Side-chain preferences of a nanobody against UPF0102 protein ENH93_03745

A glutamine projects from a helix of UPF0102 protein ENH93_03745, a target from Gammaproteobacteria, and the starting nanobody gathers around it, approaching from its framework and all three binding loops (CDR1 to CDR3). Nothing here is measured in a laboratory: structures and effects alike are computed predictions.

Target sequence: MKPNDNTRHQSGPQPVAPAKRRATGLAHEVLAAQYLTRQGLHLIESNFNCRVGEIDLIMKDEDTLVFVEVRYRTRADFMDPVTSVDYRKQKKLLRSATTYLKYRGLTDRVPCRIDVLGIRQSGRQGETEFNWIKNAIQQRY

Starting nanobody: QVQLQESGGGLVQAGGSLRLSCAASGSISSKNMFGWYRQAPGKQREFVAISGPDYTLYAGSVKGRFTISRDNAKNTVYLQMNSLEPEDTAVYYCNVLVGRTLYWGQGTQVTVSA

The two are predicted to dock like this:
């Protein structure tokens, strides 16, 4: 498998600039990257956008490419972050991941998965909590 | 539970230096990741630096001017800030990741005058 030759997007693990999404979601992608990097993942890219959708984080877990949807919401969404990603959003994420793989020449060349990471600020300013669900979104047959 | 106490903020002229400290209490080891973030008035909180178990990362805007370091014996992380500019004016927050919870300090004000 040959990596894309023309890219500066494949820097080492580090937080990157905020996403081009709604303002309310931007800061939490940086916190998500901090959390996941401590869990052993390496940041490949953030805020990938294409015509069919967007991907918040693209990480590497050893040989596996991990697409991460970041959710920060009320406590209910945090405790069950997979259900907070509705079917329409799940389909967009699957299409965006497929588009990313094609763009990078990685289709059928690397194992991949889609994770959901819930983020909640406590009612007090002193704590941010994470809830990481691995392989949370899968293509249905 | 973990509590963090920042100190070392204050008023400094452009070109000057400050050293921020963040002392952590509770069950903390050399394996825990510390971070510094900052928030200017009217802006979102932004990343400054991270000290992980065996690596450090810096925001591009502070690389070469700021240095994060830690003293594991004292459970304290530091941010040495050199060549300060007015744009560095912000409340600086430290944090530490323990398990699945990121604990934040209360912040310390840094003001850089022209």

Numbering runs sequentially along each chain and follows no antibody convention. The glutamine is target Gln34, which hydrogen-bonds with binder Tyr37 and Asn95 and lies against binder Met33 and Ile50. Nearby, binder Arg100, Leu102 and Trp104 pair backbone to backbone with target Phe130, Thr128 and Gly126, along a strand and the loop leading into it. Each variant makes its swaps in the parent, the best binder so far.

1. It would seem that Ile50 to Phe leaves predicted affinity for the target far lower. In the parent, this CDR2 isoleucine rests against target Gln34, whereas the variant has no dependable placement. A rigid aromatic ring may be too bulky for the space beside the helix. The starting design remains the parent.

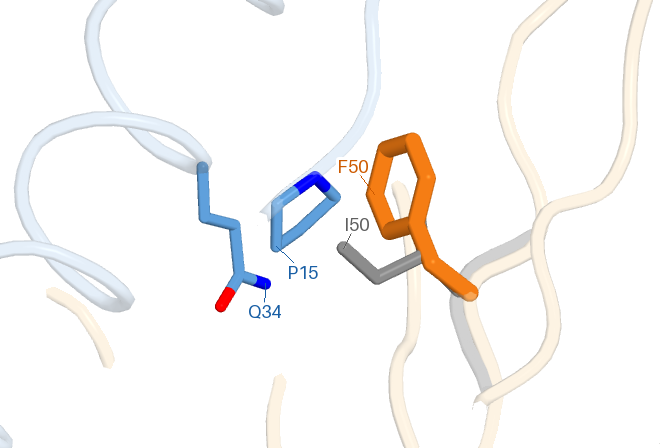
Ile50 to Phe is overlaid on the parent's pose near target Pro15 and Gln34, with the old side chain gray, the new one orange and target residues blue. Here and below, any dashes link polar atoms that lie close in one sampled model; some don't hold up in repeat predictions, and the text doesn't count them.

2. Under Arg100 to Lys and Leu102 to His, modelled affinity moves sharply downward. Both CDR3 positions pair with the target strand in the parent, and Leu102 also leans on target Phe130. No reliable complex emerges afterward. Lysine preserves the charge, so a polar ring at a hydrophobic contact is the likelier difficulty, although the two effects cannot be separated.

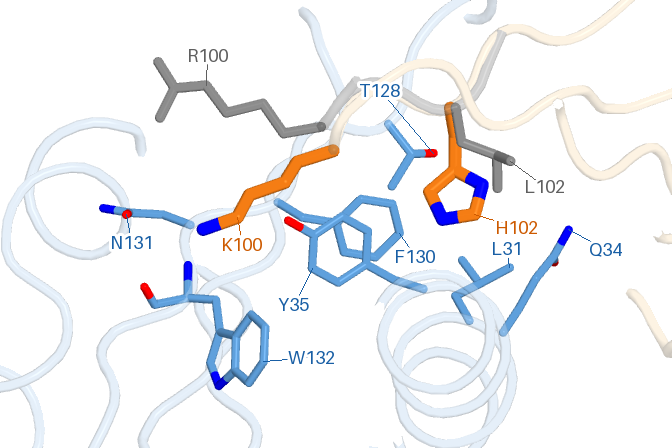
Arg100 to Lys and Leu102 to His are overlaid on the parent's pose near target Tyr35, Thr128 and Phe130.

3. The computed affinity conferred by Arg100 to Gly trails that of the parent by a wide margin. Arginine bonds to target Phe130 through its backbone, which glycine could also do, yet the binding position becomes uncertain. Glycine's flexibility may make the loop harder to hold in the shape needed for pairing.

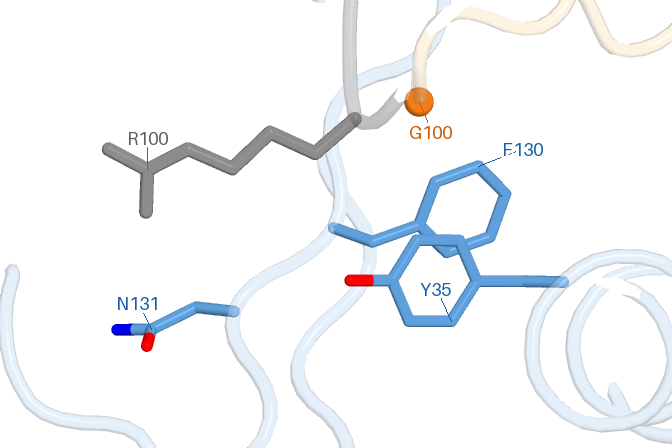
Arg100 to Gly is shown beside target Tyr35, Phe130 and Asn131.

4. Ile50 to Thr would seem to leave predicted affinity much lower. Threonine keeps isoleucine's branching but brings a smaller, more polar surface to the contact with target Gln34, and the binder is no longer placed with confidence. Together with the phenylalanine result, this suggests a need for a hydrophobic side chain of closely matched size.

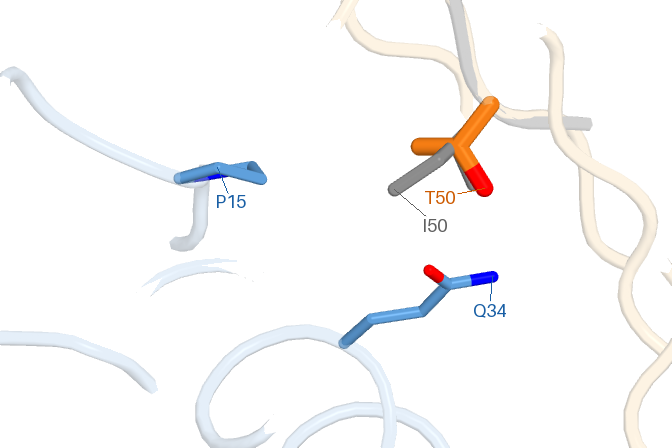
Ile50 to Thr is overlaid on the parent's pose near target Pro15 and Gln34.

5. Under Pro53 to Ile and Thr101 to Ser, expected affinity falls steeply. The parent sets Pro53 of CDR2 against target Arg38 and Thr101 of CDR3 against target Glu127, but the variant finds no convincing arrangement. Losing proline's rigidity, threonine's methyl group or both could be responsible.

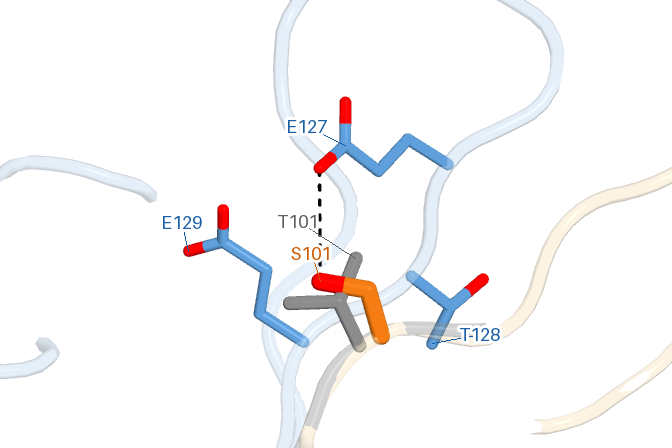
Thr101 to Ser is shown beside target Glu127, Thr128 and Glu129.

6. The predicted affinity conferred by Arg100 to His and Tyr103 to Ile roughly equals that of the parent. His100 keeps the backbone bond to target Phe130 and adds packing and a hydrogen bond with target Tyr35. Ile103 touches target Glu127 as the tyrosine does, and binder Gln44 now meets target Ala23. The contacts do not explain why these additions bring no clear gain, and neither swap is kept.

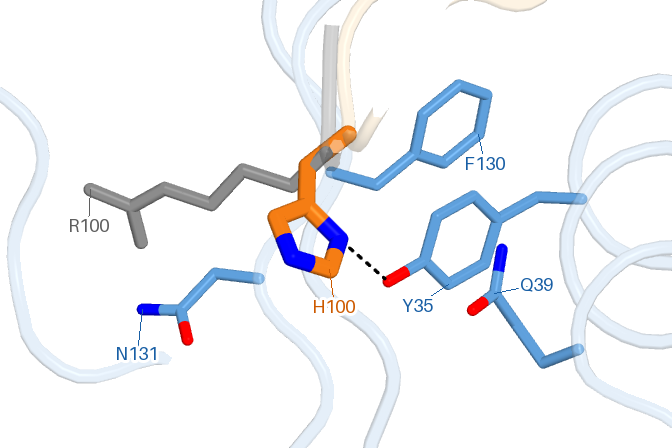
Arg100 to His is shown with target Tyr35, Gln39 and Phe130.

7. It would seem that Ile50 to Leu and Leu97 to Lys leave modelled affinity far lower. The parent's Leu97, in CDR3, nestles among target Tyr35, Arg38 and Phe130, and the variant yields no trustworthy pose. Lysine would bring a positive charge next to arginine and into largely nonpolar packing, though the altered branching against target Gln34 at binder position 50 may also contribute.

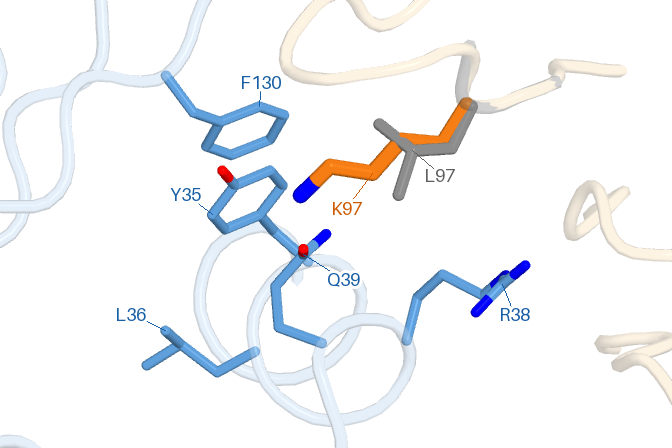
Leu97 to Lys is overlaid on the parent's pose among target Tyr35, Arg38 and Phe130.

8. Under Thr101 to Ile, the predicted affinity of this binder moves upward. Threonine touches target Glu127, while isoleucine reaches both Glu127 and Glu129, neighbours on one face of the strand. The pose adjusts, and binder Arg100 gains a salt bridge to target Glu129. Isoleucine plausibly covers more of the glutamates' hydrocarbon stems while retaining the branching that suits an extended backbone. This variant becomes the parent.

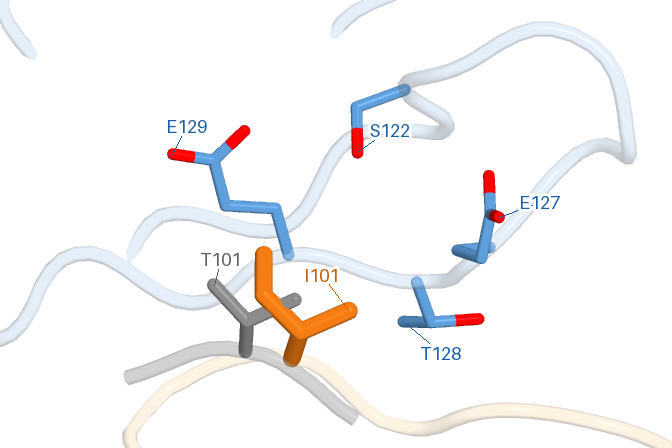
Thr101 to Ile is shown with target Ser122, Glu127, Thr128 and Glu129.

9. The computed affinity conferred by Asn95 to Arg and Leu102 to Ile falls far short of the parent's. Asn95, at the base of CDR3, hydrogen-bonds with target Gln34, while Leu102 pairs with target Thr128 and lies against both it and Phe130. With the swaps, the docking is unresolved. Arginine may be too long for the close polar contact, and isoleucine's branch may crowd the strand.

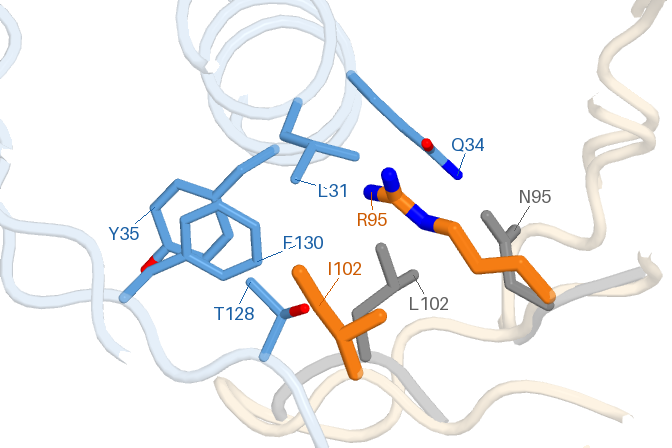
Asn95 to Arg and Leu102 to Ile are overlaid on the parent's pose near target Gln34, Thr128 and Phe130.

10. Leu97 to Val and Leu102 to Ala would seem to leave predicted affinity higher. Val97 retains target Tyr35 and Arg38 and exchanges Phe130 for Gln34. Ala102 stops packing against target Thr128 but keeps its backbone bond there and still touches Phe130.

In the shifted pose, binder Met33 trades packing against target Gln34 for a backbone hydrogen bond and reaches target Thr37, and binder Trp104 recovers its backbone bond with target Gly126. Binder Tyr37 and Pro53 lose touch with target Val30 and Arg38, respectively. Smaller side chains may let the nanobody settle more favorably, though neither swap can be credited alone. Both pass into the new parent.

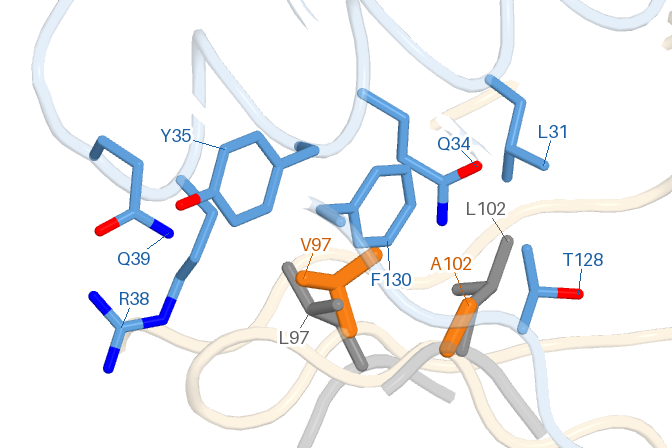
Leu97 to Val and Leu102 to Ala are shown with target Gln34, Tyr35, Arg38, Thr128 and Phe130.

11. Under Arg100 to Gly and Ile101 to Met, modelled affinity drops a long way. The parent bonds with target Phe130 and covers Glu127 and Glu129 through these positions, but the variant cannot be placed reliably. Glycine alone is damaging in variant 3 and is the natural suspect, although flexible methionine may also support the strand less well.

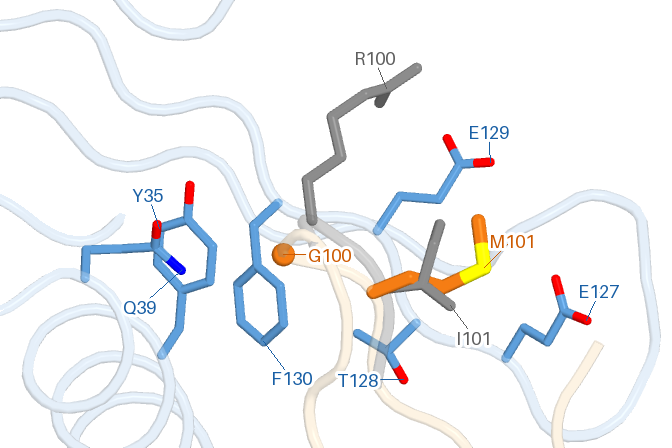
Arg100 to Gly and Ile101 to Met are overlaid on the parent's pose near target Tyr35, Glu127, Glu129 and Phe130.

12. The expected affinity conferred by Asn32 to Gln and Ala102 to Tyr lags far behind the parent's. Asn32 of CDR1 only grazes target Arg38, whereas Ala102 pairs with target Thr128 and sits against Phe130. The variant's lack of a credible pose may therefore owe more to tyrosine's bulk at the strand, though that swap is not tested alone.

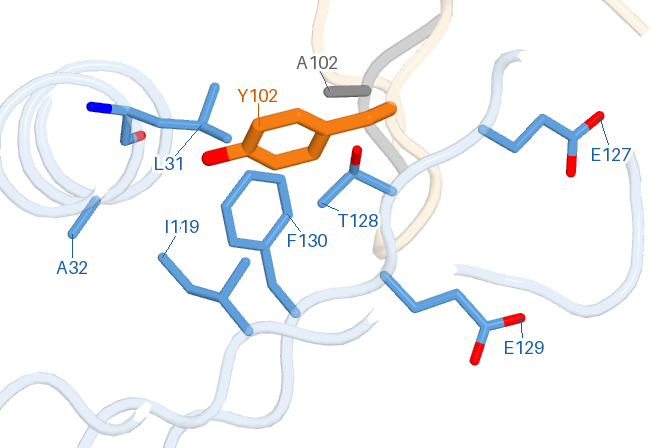
Ala102 to Tyr is overlaid on the parent's pose near target Leu31, Thr128 and Phe130.

13. It would seem that the binder swaps Phe34 to Met and Gly35 to Pro leave computed affinity much lower. Both CDR1 residues merely brush target Gln34 in the parent, so contacts hardly explain why the placement becomes doubtful. The cause may be internal, since this phenylalanine probably supports the nanobody's core and proline can disrupt a strand.

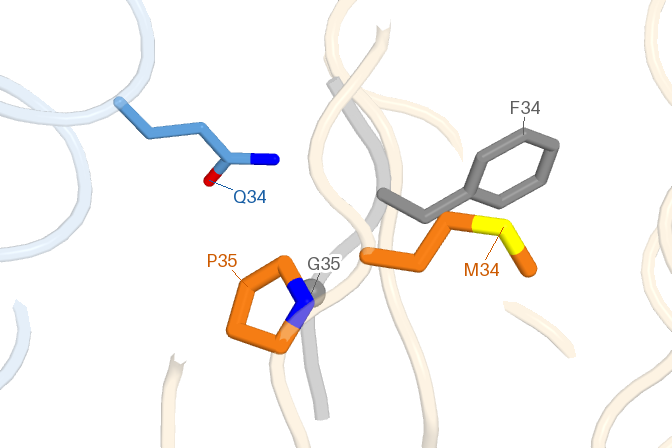
The binder swaps Phe34 to Met and Gly35 to Pro are shown beside target Gln34.

14. Under Met33 to Asn and Arg100 to Asn, predicted affinity rises. In CDR1, methionine's packing against target Thr37 and Arg38 gives way to hydrogen bonds from Asn33 to Thr37 and to both the side chain and backbone of target Gln34. Asn100 preserves the pairing with target Phe130 and adds a hydrogen bond to Tyr35. Binder Tyr55 also gains a bond to target Thr37, as does the backbone of binder Gly99 to target Gln39.

Short amides appear well matched to this polar stretch of helix. His100 also reaches target Tyr35 in variant 6 without a net gain, which hints at a role for Asn33 but does not isolate it. Both swaps are carried forward.

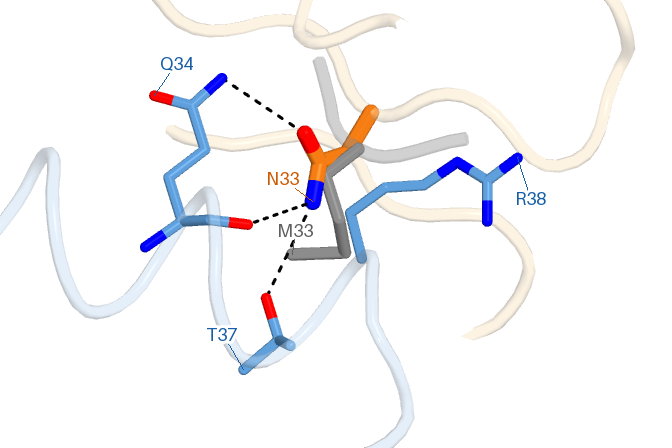
Met33 to Asn is shown with target Gln34, Thr37 and Arg38.

15. The modelled affinity conferred by Tyr55 to His and Gly99 to Ser trails the parent's badly. These positions supply the newly gained bonds to target Thr37 and Gln39, and the variant has no well-defined binding mode. Histidine may not reach as far from CDR2 as tyrosine's hydroxyl, and serine may resist a CDR3 turn that glycine adopts easily.

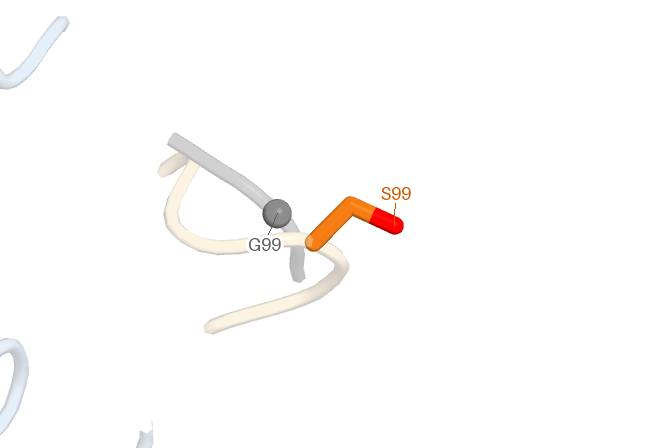
Gly99 to Ser is overlaid on the parent's pose, with no target residue near enough to be drawn.

16. Lys31 to Gln and Ala102 to His would seem to leave predicted affinity far lower. In the parent, Lys31 of CDR1 scarcely reaches target Arg38, while Ala102 pairs with target Thr128 and touches Phe130. The variant's pose is uncertain. As in variants 2 and 12, a ring at binder position 102 may obstruct strand pairing, although each case includes a second swap.

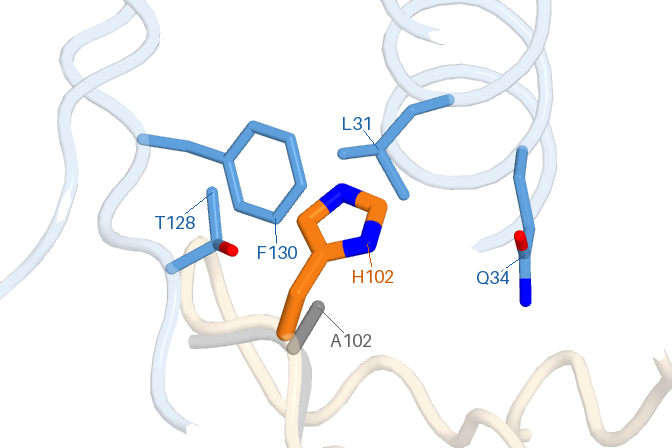
Ala102 to His is overlaid on the parent's pose near target Leu31, Gln34, Thr128 and Phe130.

17. Under Tyr55 to Met and Asn100 to Gly, computed affinity moves sharply downward. Met55 still rests against target Thr37 and Gly100 still pairs with target Phe130, but the side-chain hydrogen bonds from these positions to target Thr37 and Tyr35 disappear. The binder shifts, and its Asn33 loses a bond to target Gln34. Packing and backbone pairing apparently cannot replace this polar network, and glycine may again loosen the loop. The parent is retained.

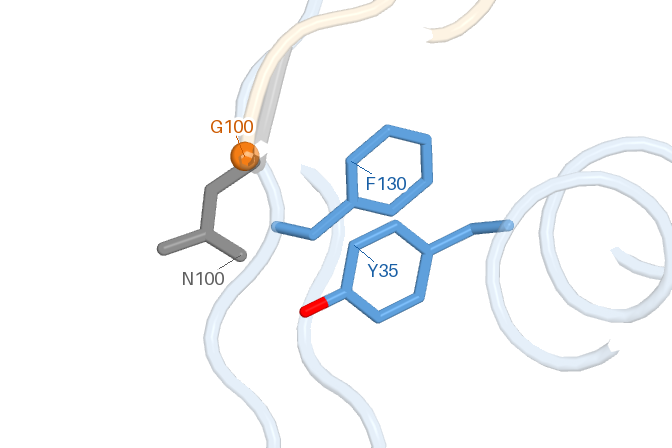
Asn100 to Gly is shown beside target Tyr35 and Phe130.

The best design overall is variant 14, which combines Met33 to Asn, Leu97 to Val, Arg100 to Asn, Thr101 to Ile and Leu102 to Ala. Its interface is confidently modelled, and its predicted affinity lies far above that of the starting nanobody.

Final nanobody: QVQLQESGGGLVQAGGSLRLSCAASGSISSKNNFGWYRQAPGKQREFVAISGPDYTLYAGSVKGRFTISRDNAKNTVYLQMNSLEPEDTAVYYCNVVVGNIAYWGQGTQVTVSA

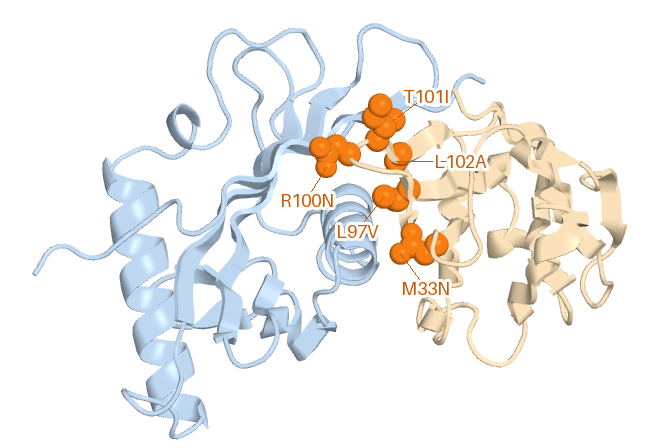
The whole final complex is shown with the target pale blue, the binder pale orange and the side chains that differ from the start as orange spheres.

At the target helix, the predictions favor short polar side chains supported by compact hydrophobic ones. Binder Asn33, Tyr37 and Asn95 hydrogen-bond with target Gln34, while binder Ile50 and Val97 pack around it. Binder Tyr55, Gly99 and Asn100 extend the network to target Thr37, Gln39 and Tyr35, respectively, and the framework's Phe47 covers target Val30.

Along the target strand, they favor backbone pairing through binder positions 100, 102 and 104, with a branched hydrophobic residue at 101, a small one at 102 alongside Val97, and Trp104 against target Leu31. They disfavor glycine at binder position 100 and phenylalanine or threonine at 50. On the less direct evidence of paired swaps, they also argue against rings at 102, long positive side chains at 95 or 97, proline at 35, and replacing Tyr55 or Gly99.